The target was a transglycosylase-like protein with an SLT domain, from Bradyrhizobium. Its binding site was mostly helical, running from a patch of leucines and charged side chains to a stretch of exposed backbone flanked by aromatic rings.

Target sequence: MAGVDDIIARESAGDPNATNSRSSAGGLGQFIDSTWLDMLQRHRPDLLQGRSRADLLQLKFDPQLSKDMTAAYAADNNAVLSKAGIPITPGATYLAHFAGPQGAVNVMNADPATPVSAILDRSAITSNPFLRNMSAADLRAWADGKKSQKGTKPTQGPVPDTVPTPELGNIFAQLAPVSLPALTVPSAQPQLATPLVGSGPTFSYIPELLKRQKALS

The starting binder was a 120-residue nanobody: DVQLVESGGGLVQAGGSLGLSCAASGTTLGRNTWGWYRQAPGKQREMVATSFGETYADYADSAKGRFTISRDNAKNTVYLQMNSLKPEDTAVYYCNYESSESRLSAPDYWGQGTQVTVSS

Folding the sequences together gives this model.
């Protein structure tokens, strides 16, 4: 199984302030905003109380929380892989971190010659241009850490300046500016009513694991 | 393909109420991030309300206490209930959706917008 430290090294080179010019990916695990918020809801719902969305997003740069969420995400993803019949290997675990659990299942199940552009959505290719000419076999080998193309790490953006300007390709899609917007107000908010909750299985094994880790601090 | 269709806009007197709907197709509400934004003439688009997971909601200061975001998973629809409307709430209101299924990217989708006009 890929260790949390290996995932962090590949994603951010251990820089808790790492950002990405092509996406909202940030912090040690390089989570995009929507995945980060989903992970907090699943594993640290206590942190949602009294915090605005902008404050929650800033937490991705907390080194210990980001490390804890990377471990939780790996465990959640491994459960999805196992249910799909995919053997849990370090490469498969990293692929799920990189491409999401369903993306990893799709890549692992594809014919080896299938182009990655036929498996992952177009926005994934646009944000990660190195995928454009890969096959499923190439991506699996890359996730295993094999040097198919000089061992390039795709997640580190150049960050020579303090605050990156938004890329033109990002203006449509992202709430990704890392600034704390003035719109955020920590307060008790009305909760959504969900009339049909709990249809279909979800992965919920992590809350107990996080409780044990918290107790060890 | 994800499509978002807003409805429920219209003309309403100040102090009145209006309910907006955003019907989604090509996806399910699930744990994804949803939001309502608005754009008044000559102004930048601004967030009004956002929701993710099953229970979290956050609001702009201008909407807090008056607007409520909610969802109906069976109808695949997100709502914005707007009460105590003011003329400054006049704007085109947009529904927005972000996927949480991929770390690689979060493509977001926008509806075409629905006009809300609040008269004095």
């Amino acid at each position: 199984m890929a260790g949390v430290d290996d995932i962090i090294a590949r994603e951010s080179a251990g820089d808790p302030n790492a950002t990405n010019s092509r996406s909202s990916a940030g912090g040690l695990g390089q989570f995009i905003d929507s995945t980060w918020l989903d992970m907090l809801q699943r594993h640290r719902p206590d942190l949602l109380q009294g915090r605005s969305r902008a404050d929650l997003l800033q937490l991705k740069f907390d080194p210990q929380l980001s490390k804890d969420m990377t471990a939780a995400y790996a465990a959640d993803n491994n459960a999805v892989l196992s249910k799909a019949g995919i053997p849990i290997t370090p490469g498969a675990t990293y692929l799920a971190h990189f491409a999401g659990p369903q993306g990893a299942v799709n890549v692992m199940n594809a014919d080896p010659a299938t182009p990655v552009s036929a498996i992952l959505d177009r926005s994934a290719i646009t944000s990660n241009p190195f995928l454009r000419n890969m096959s499923a076999a190439d991506l699996r080998a890359w996730a295993d850490g094999k040097k198919s193309q000089k061992g390039t790490k795709p997640t580190q953006g150049p960050v020579p300046d303090t605050v990156p300007t938004p890329e033109l390709g990002n203006i449509f899609a992202q709430l990704a500016p890392v600034s704390l917007p003035a719109l955020t107000v920590p307060s008790a908010q009305p909760q959504l009513a969900t009339p049909l909750v709990g249809s279909g299985p979800t992965f919920s094994y992590i809350p107990e694991l996080l409780k044990r880790q918290k107790a060890l601090s | 393909d994800v499509q978002l269709v807003e409805s429920g806009g219209g003309l309403v007197q100040a102090g009145g109420s209006l309910g907006l709907s955003c019907a989604a197709s090509g996806t399910t509400l699930g744990r994804n991030t949803w939001g309502w934004y608005r754009q008044a003439p000559g102004k930048q688009r601004e967030m009004v309300a956002t929701s993710f997971g099953e229970t979290y909601a956050d609001y702009a200061d201008s909407a807090k206490g008056r607007f409520t975001i909610s969802r109906d998973n069976a109808k695949n629809t997100v709502y914005l209930q707007m009460n105590s409307l003011k003329p400054e709430d006049t704007a085109v209101y947009y529904c927005n959706y972000e996927s949480s299924e991929s770390r690689l990217s979060a493509p977001d989708y926008w509806g075409q917008g629905t006009q809300v006009t609040v008269s004095s």

Residues are numbered sequentially along each chain, not by an antibody scheme. Every structure and every effect on binding here came from computation, not experiment. Each mutant was built on the working design, the best one up to that point.

The first mutant combined F52L in CDR2 with R103Q in CDR3. The binder's Phe52 had rested against the target's Leu37, Gln41, Leu48 and Leu56, while Arg103 had formed a salt bridge with target Glu11 and contacted Gln30, His97 and Phe98. This mutant was predicted to engage the target more strongly than the starting nanobody, and it became the working design. In a different pose, Leu52 kept only Leu37 and Gln41. Gln103 hydrogen-bonded to the target backbone at Gln30 and Ile32 and settled among Phe31, Thr35, Tyr73, His97 and Phe98, surroundings that may suit a neutral amide.

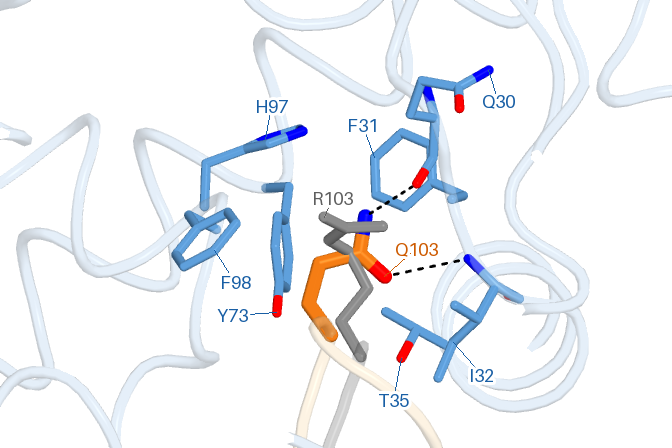
R103Q near target Gln30, Phe31, Ile32, Tyr73 and His97, with the old side chain gray, the new one orange and target residues blue. Throughout, dashed lines are the polar contacts of just the one model drawn; the discussion ignores those that don't recur across predictions.

Next came L52Y with Y56N. Binder Leu52 had touched target Leu37 and Gln41, and Tyr56 had lain against target Leu48 and Leu56 while hydrogen-bonding to the backbone of Arg51 and Arg53. Against the working design, predicted binding was weaker. The pose changed, with Tyr52 meeting Leu37, Arg53 and Leu56, and Asn56 keeping only Leu48. Losing Tyr56's ring and hydrogen bonds may have hurt, though either mutation could have been responsible.

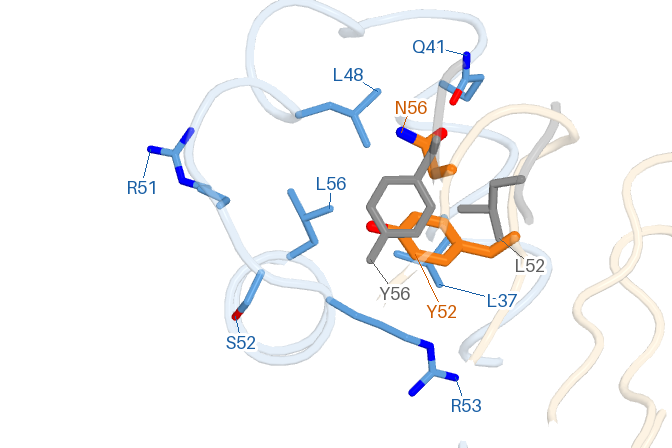
Y56N and L52Y beside target Leu37, Gln41, Leu48, Arg53 and Leu56.

L52F alone restored the original residue at the binder's contact with target Leu37 and Gln41. For this mutant, expected binding was about on par with the working design's, so leucine stayed. The ring regained Leu48 and Leu56, but the pose shifted and binder Ser105 lost its packing against target Ser123. The tie pointed to R103Q as the source of the earlier gain.

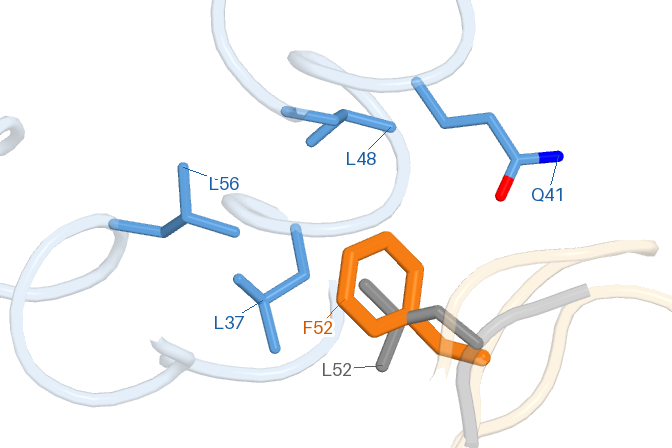
L52F with target Leu37, Gln41, Leu48 and Leu56, the old binder laid onto the new pose.

Y56Q, S100E and P107D arrived together. Binder Tyr56 had held the target's leucine patch and nearby backbone, Ser100 had sat against target Ser34 and Asp38, and Pro107 had grazed target Ser123. With these on the binder, predicted binding fell far below the working design's. The mutant could not be placed reliably, so its contacts were unknown. One possible problem was repulsion between Glu100 and the target's Asp38.

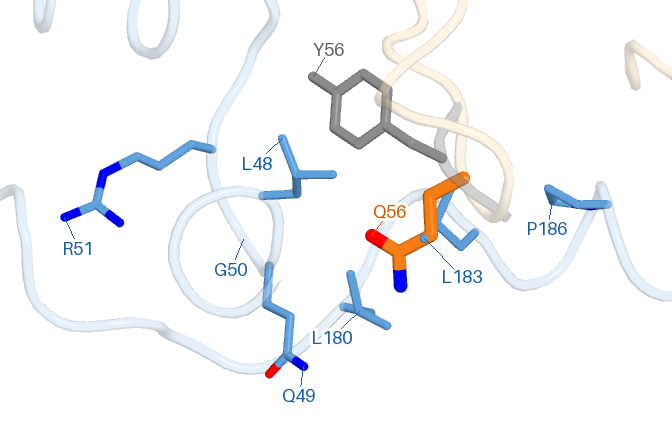
Y56Q laid onto the earlier design's pose, near target Leu48, Gln49, Gly50 and Arg51.

Another mutant paired L52I with D108N. Binder Leu52 had contacted target Leu37 and Gln41, whereas Asp108 had no consistent partner. The computed comparison with the working design came out worse. Ile52 touched the same residues in a shifted pose and Asn108 still had no partner, so the contacts did not explain the loss.

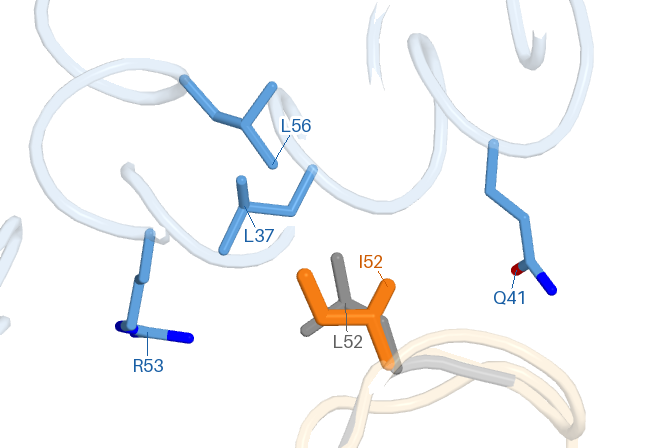
L52I with target Leu37, Gln41, Arg53 and Leu56, the old binder laid onto the new pose.

In CDR1, R31F replaced an arginine that had a salt bridge to target Asp38, a backbone hydrogen bond to Gln41 and a like-charged neighbor in Arg42. The mutant was expected to bind less avidly than the working design. Phe31 simply leaned on Gln41. Relief from Arg42 apparently did not make up for removing the positive charge beside Asp38.

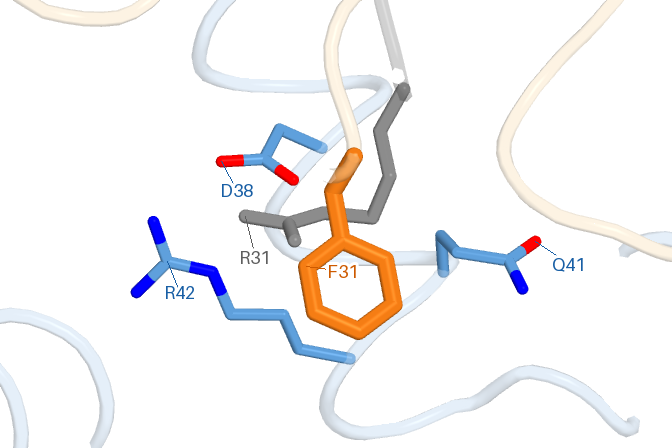
R31F beside target Asp38, Gln41 and Arg42.

T33V, S100A and Q103N followed. Binder Thr33 had only brushed target Ser34, Leu37 and Arg53, Ser100 had met target Ser34 and Asp38, and Gln103 had occupied the aromatic niche. In the prediction, this mutant engaged the target more strongly than the working design did, and all three mutations were kept. Val33 fitted against Ser34 and Leu37, and Ala100 retained serine's contacts. Asn103 kept the bonds to the Gln30 and Ile32 backbone while touching Phe31 and Tyr73, though binder Leu104 lost a backbone hydrogen bond to target Asn128. Snugger nonpolar packing may have helped, but no single mutation could be credited.

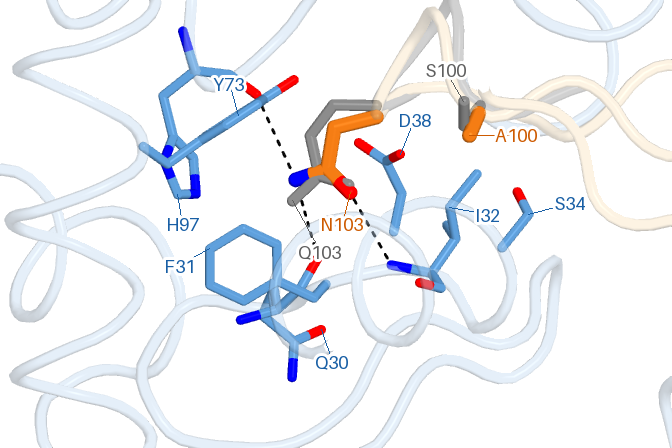
Q103N and S100A among target Gln30, Phe31, Ile32, Ser34, Asp38 and Tyr73.

E98W, E101V and N103F all lay in CDR3. Glu98 had formed a salt bridge with target Arg53, Glu101 had skimmed target Gly100 and Pro101, and Asn103 had bonded to the target backbone. Versus the working design, modelled binding was far weaker, and no trustworthy pose emerged. Plausibly, the bulky rings crowded the interface while removing polar links.

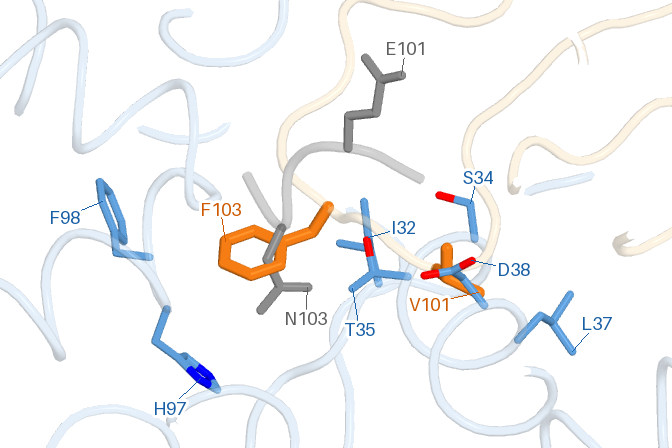
N103F and E101V laid onto the earlier design's pose, near target Ile32, Ser34, Thr35, His97 and Phe98.

D58E lengthened a binder side chain that had touched target Ser52 and hydrogen-bonded to the backbone of Arg53. Binding was expected to be weaker than the working design's. Glu58 kept both interactions, but binder Thr50 came away from Arg53. Accommodating the extra methylene may have nudged CDR2 out of place.

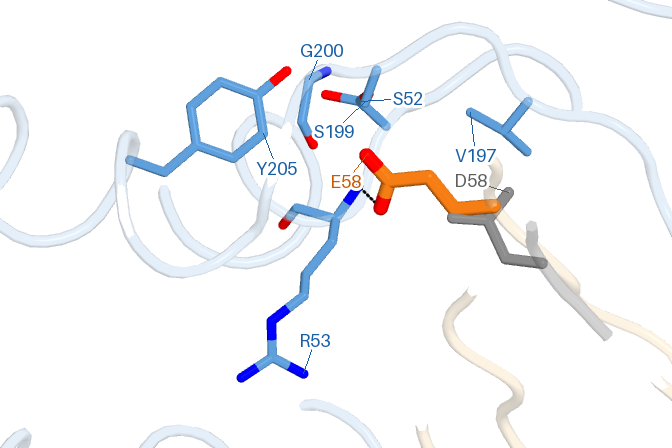
D58E beside target Ser52 and Arg53.

V33Y, E98L and P107R were then tried together. Binder Val33 had rested on target Ser34 and Leu37, Glu98 had paired with target Arg53, and Pro107 had grazed target Asp121 and Ser123. These mutations sent predicted binding far below the working design's. Tyr33 reached Leu37 and Arg53, Leu98 touched Ser34, and Arg107 found no lasting partner. The salt bridge vanished, as did the contacts of binder Thr50 and Asp58, suggesting that disruption around Arg53 was costly.

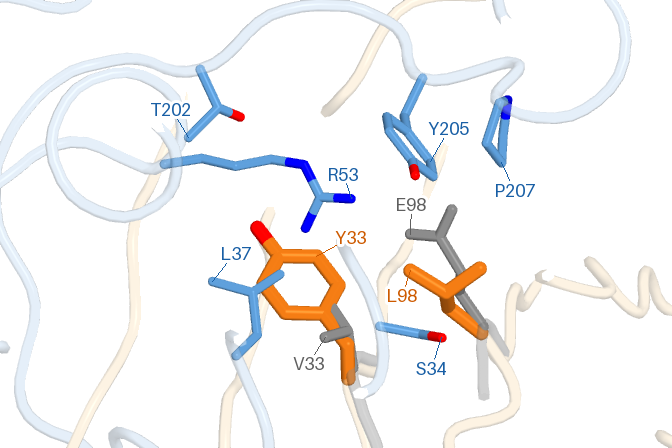
V33Y and E98L near target Ser34, Leu37 and Arg53, the old binder laid onto the new pose.

R31K exchanged the binder arginine paired with target Asp38 for lysine. The computed result was roughly equivalent to the working design's, and arginine stayed. Lys31 made only glancing contact with Asp38. Taken with R31F, this suggested that a nearby positive charge mattered more than a well-formed salt bridge.

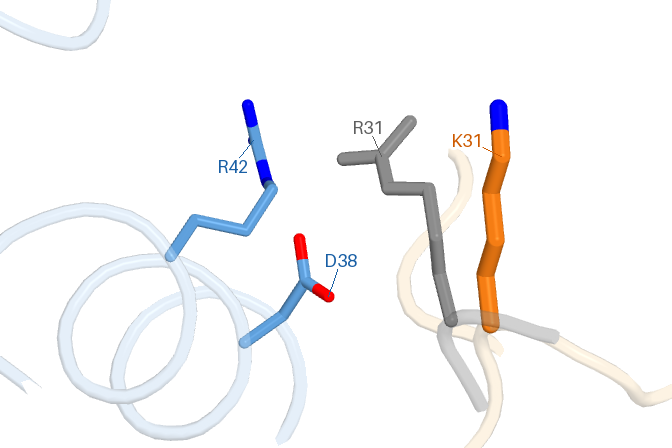
R31K beside target Asp38 and Arg42.

P107G removed a CDR3 proline that had lightly touched target Asp121 and Ser123. The mutant was predicted to bind more avidly than the working design, and replaced it. Gly107 merely brushed Ser123, and binder Asn103 lost its links to target Gln30 and Tyr73. The contacts did not account for the gain, though glycine may have let the loop settle with less strain.

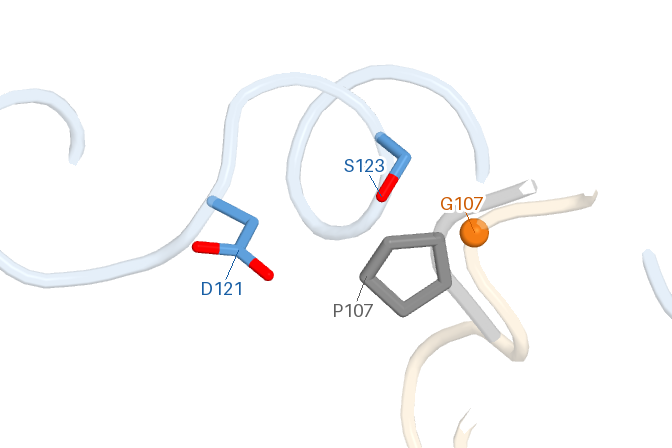
P107G beside target Asp121 and Ser123.

L52F then returned alongside D58I. Binder Leu52 had still touched target Leu37 and Gln41, while Asp58 had met target Ser52 and Arg53 and bonded to the latter's backbone. As modelled, the mutant engaged the target more strongly than the working design did, and both mutations were carried forward. Phe52 added Leu48, and Ile58 lay against Ser52 and Arg53 without the hydrogen bond. In the shifted pose, binder Arg31 bonded to target Gln41, and framework Met47 reached Arg53. Binder Tyr56 traded its earlier backbone bonds and its contact with target Leu56 for a bond to Leu48's backbone. Since L52F alone had been neutral in an earlier design, nonpolar packing by Ile58 was a plausible contributor, but the two may have acted together.

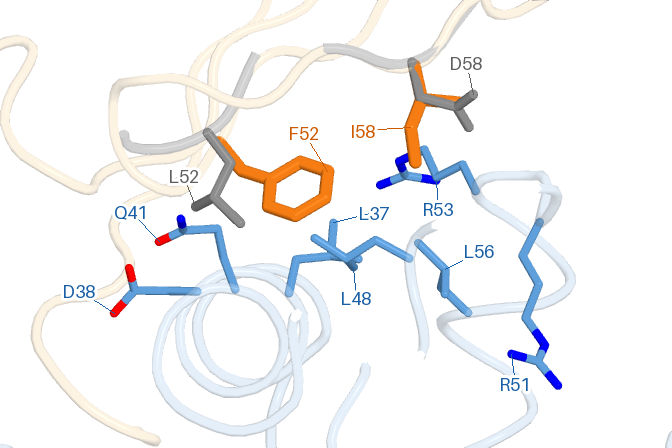
L52F and D58I near target Leu37, Gln41, Leu48 and Arg53, the old binder laid onto the new pose.

F52Y added a hydroxyl to the binder ring lying against target Leu37, Gln41 and Leu48. Against the working design, predicted binding was far weaker. Tyr52 lost Leu48, and binder Arg31 lost its bond to Gln41 and its packing against target Arg42. The leucine patch probably had no good place for a polar hydroxyl.

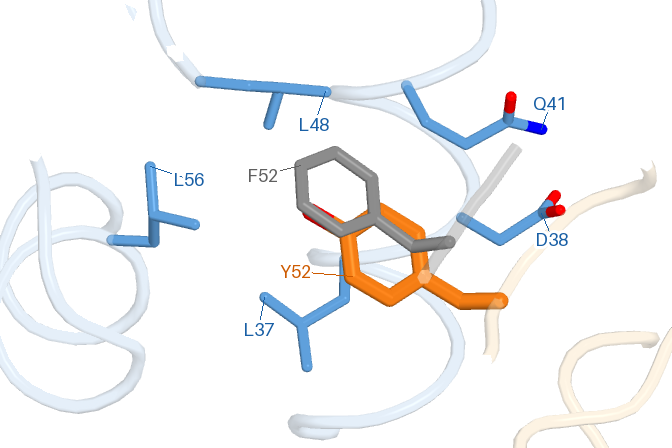
F52Y among target Leu37, Asp38, Gln41, Leu48 and Leu56.

N103R put back the binder's original arginine. By then, Asn103 touched target Phe31 and had hydrogen bonds to Ile32, His97 and Phe98, mostly through their backbone. For this mutant, expected binding was weaker than the working design's. Arg103 recovered the salt bridge to target Glu11 and lay against Gln30, His97 and Phe98, but lacked those hydrogen bonds. A compact amide seemed to suit this niche better than a long, charged side chain.

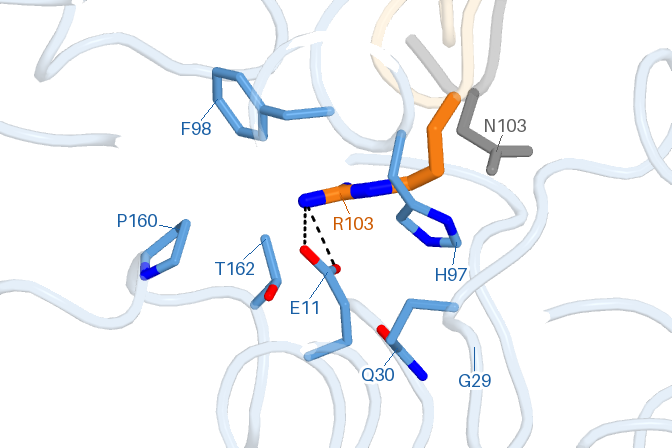
N103R near target Glu11, Gln30, His97 and Phe98.

Y56K was combined with S99R. Binder Tyr56 had touched target Leu48 and bonded to its backbone, while Ser99 had used its own backbone to bond to target Ser34. With this pair on the binder, predicted binding was down from the working design's. Lys56 still touched Leu48 but lost the hydrogen bond, and Arg99 kept the Ser34 bond while adding a salt bridge to target Asp121. Elsewhere, binder Glu101 gained a backbone bond to target Tyr73, and Arg31 lost its bond to target Gln41. The gains may have been too small to offset losing the tyrosine, though neither mutation was tested alone.

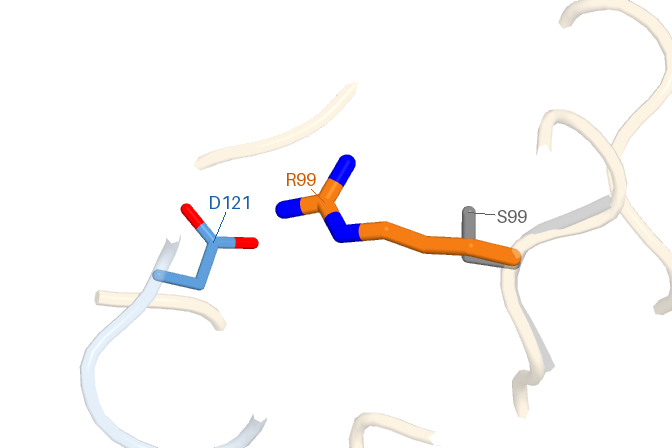
S99R beside target Asp121.

The best design overall was the one that emerged from L52F with D58I. It differed from the start by T33V, D58I, S100A, R103N and P107G, with position 52 back at phenylalanine. Its predicted binding was far better than the starting nanobody's, and its interface was modelled with confidence.

Final sequence: DVQLVESGGGLVQAGGSLGLSCAASGTTLGRNVWGWYRQAPGKQREMVATSFGETYAIYADSAKGRFTISRDNAKNTVYLQMNSLKPEDTAVYYCNYESAESNLSAGDYWGQGTQVTVSS

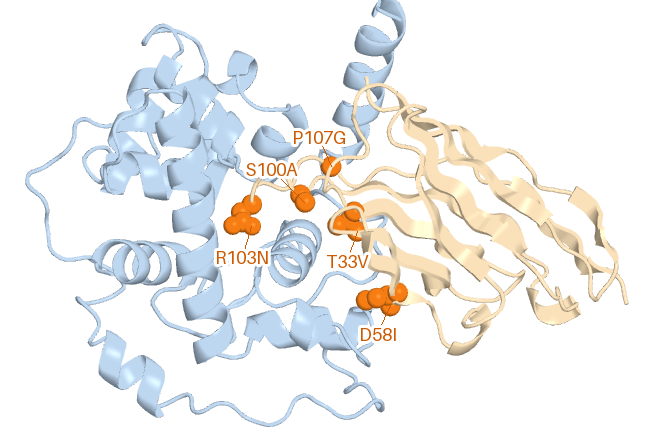
The whole final complex, with the target pale blue, the binder pale orange and side chains that differ from the start as orange spheres.

Against the target's Leu37, Leu48 and Arg53, the predictions favored a largely nonpolar CDR2 face: Phe52, Ile58 and Tyr56, whose hydroxyl could reach the target backbone. In CDR3 they favored a neutral amide at 103 to bond with the backbone around target Ile32 and His97, supported by the unmutated Leu104 against target Phe98, Ala99 and Ala124. They also favored a positive charge at binder position 31 near target Asp38, and glycine at 107. The compact Val33 and Ala100 fitted beside target Ser34, although they succeeded only as part of a group.

The clearest things to avoid on the binder, by these predictions, were tyrosine at 52, phenylalanine at 31, glutamate at 58 and arginine at 103. Every mutant that replaced Tyr56 or Glu98 also fared worse, though always with other mutations present. Overall, the predictions favored close packing and backbone hydrogen bonds over additional salt bridges.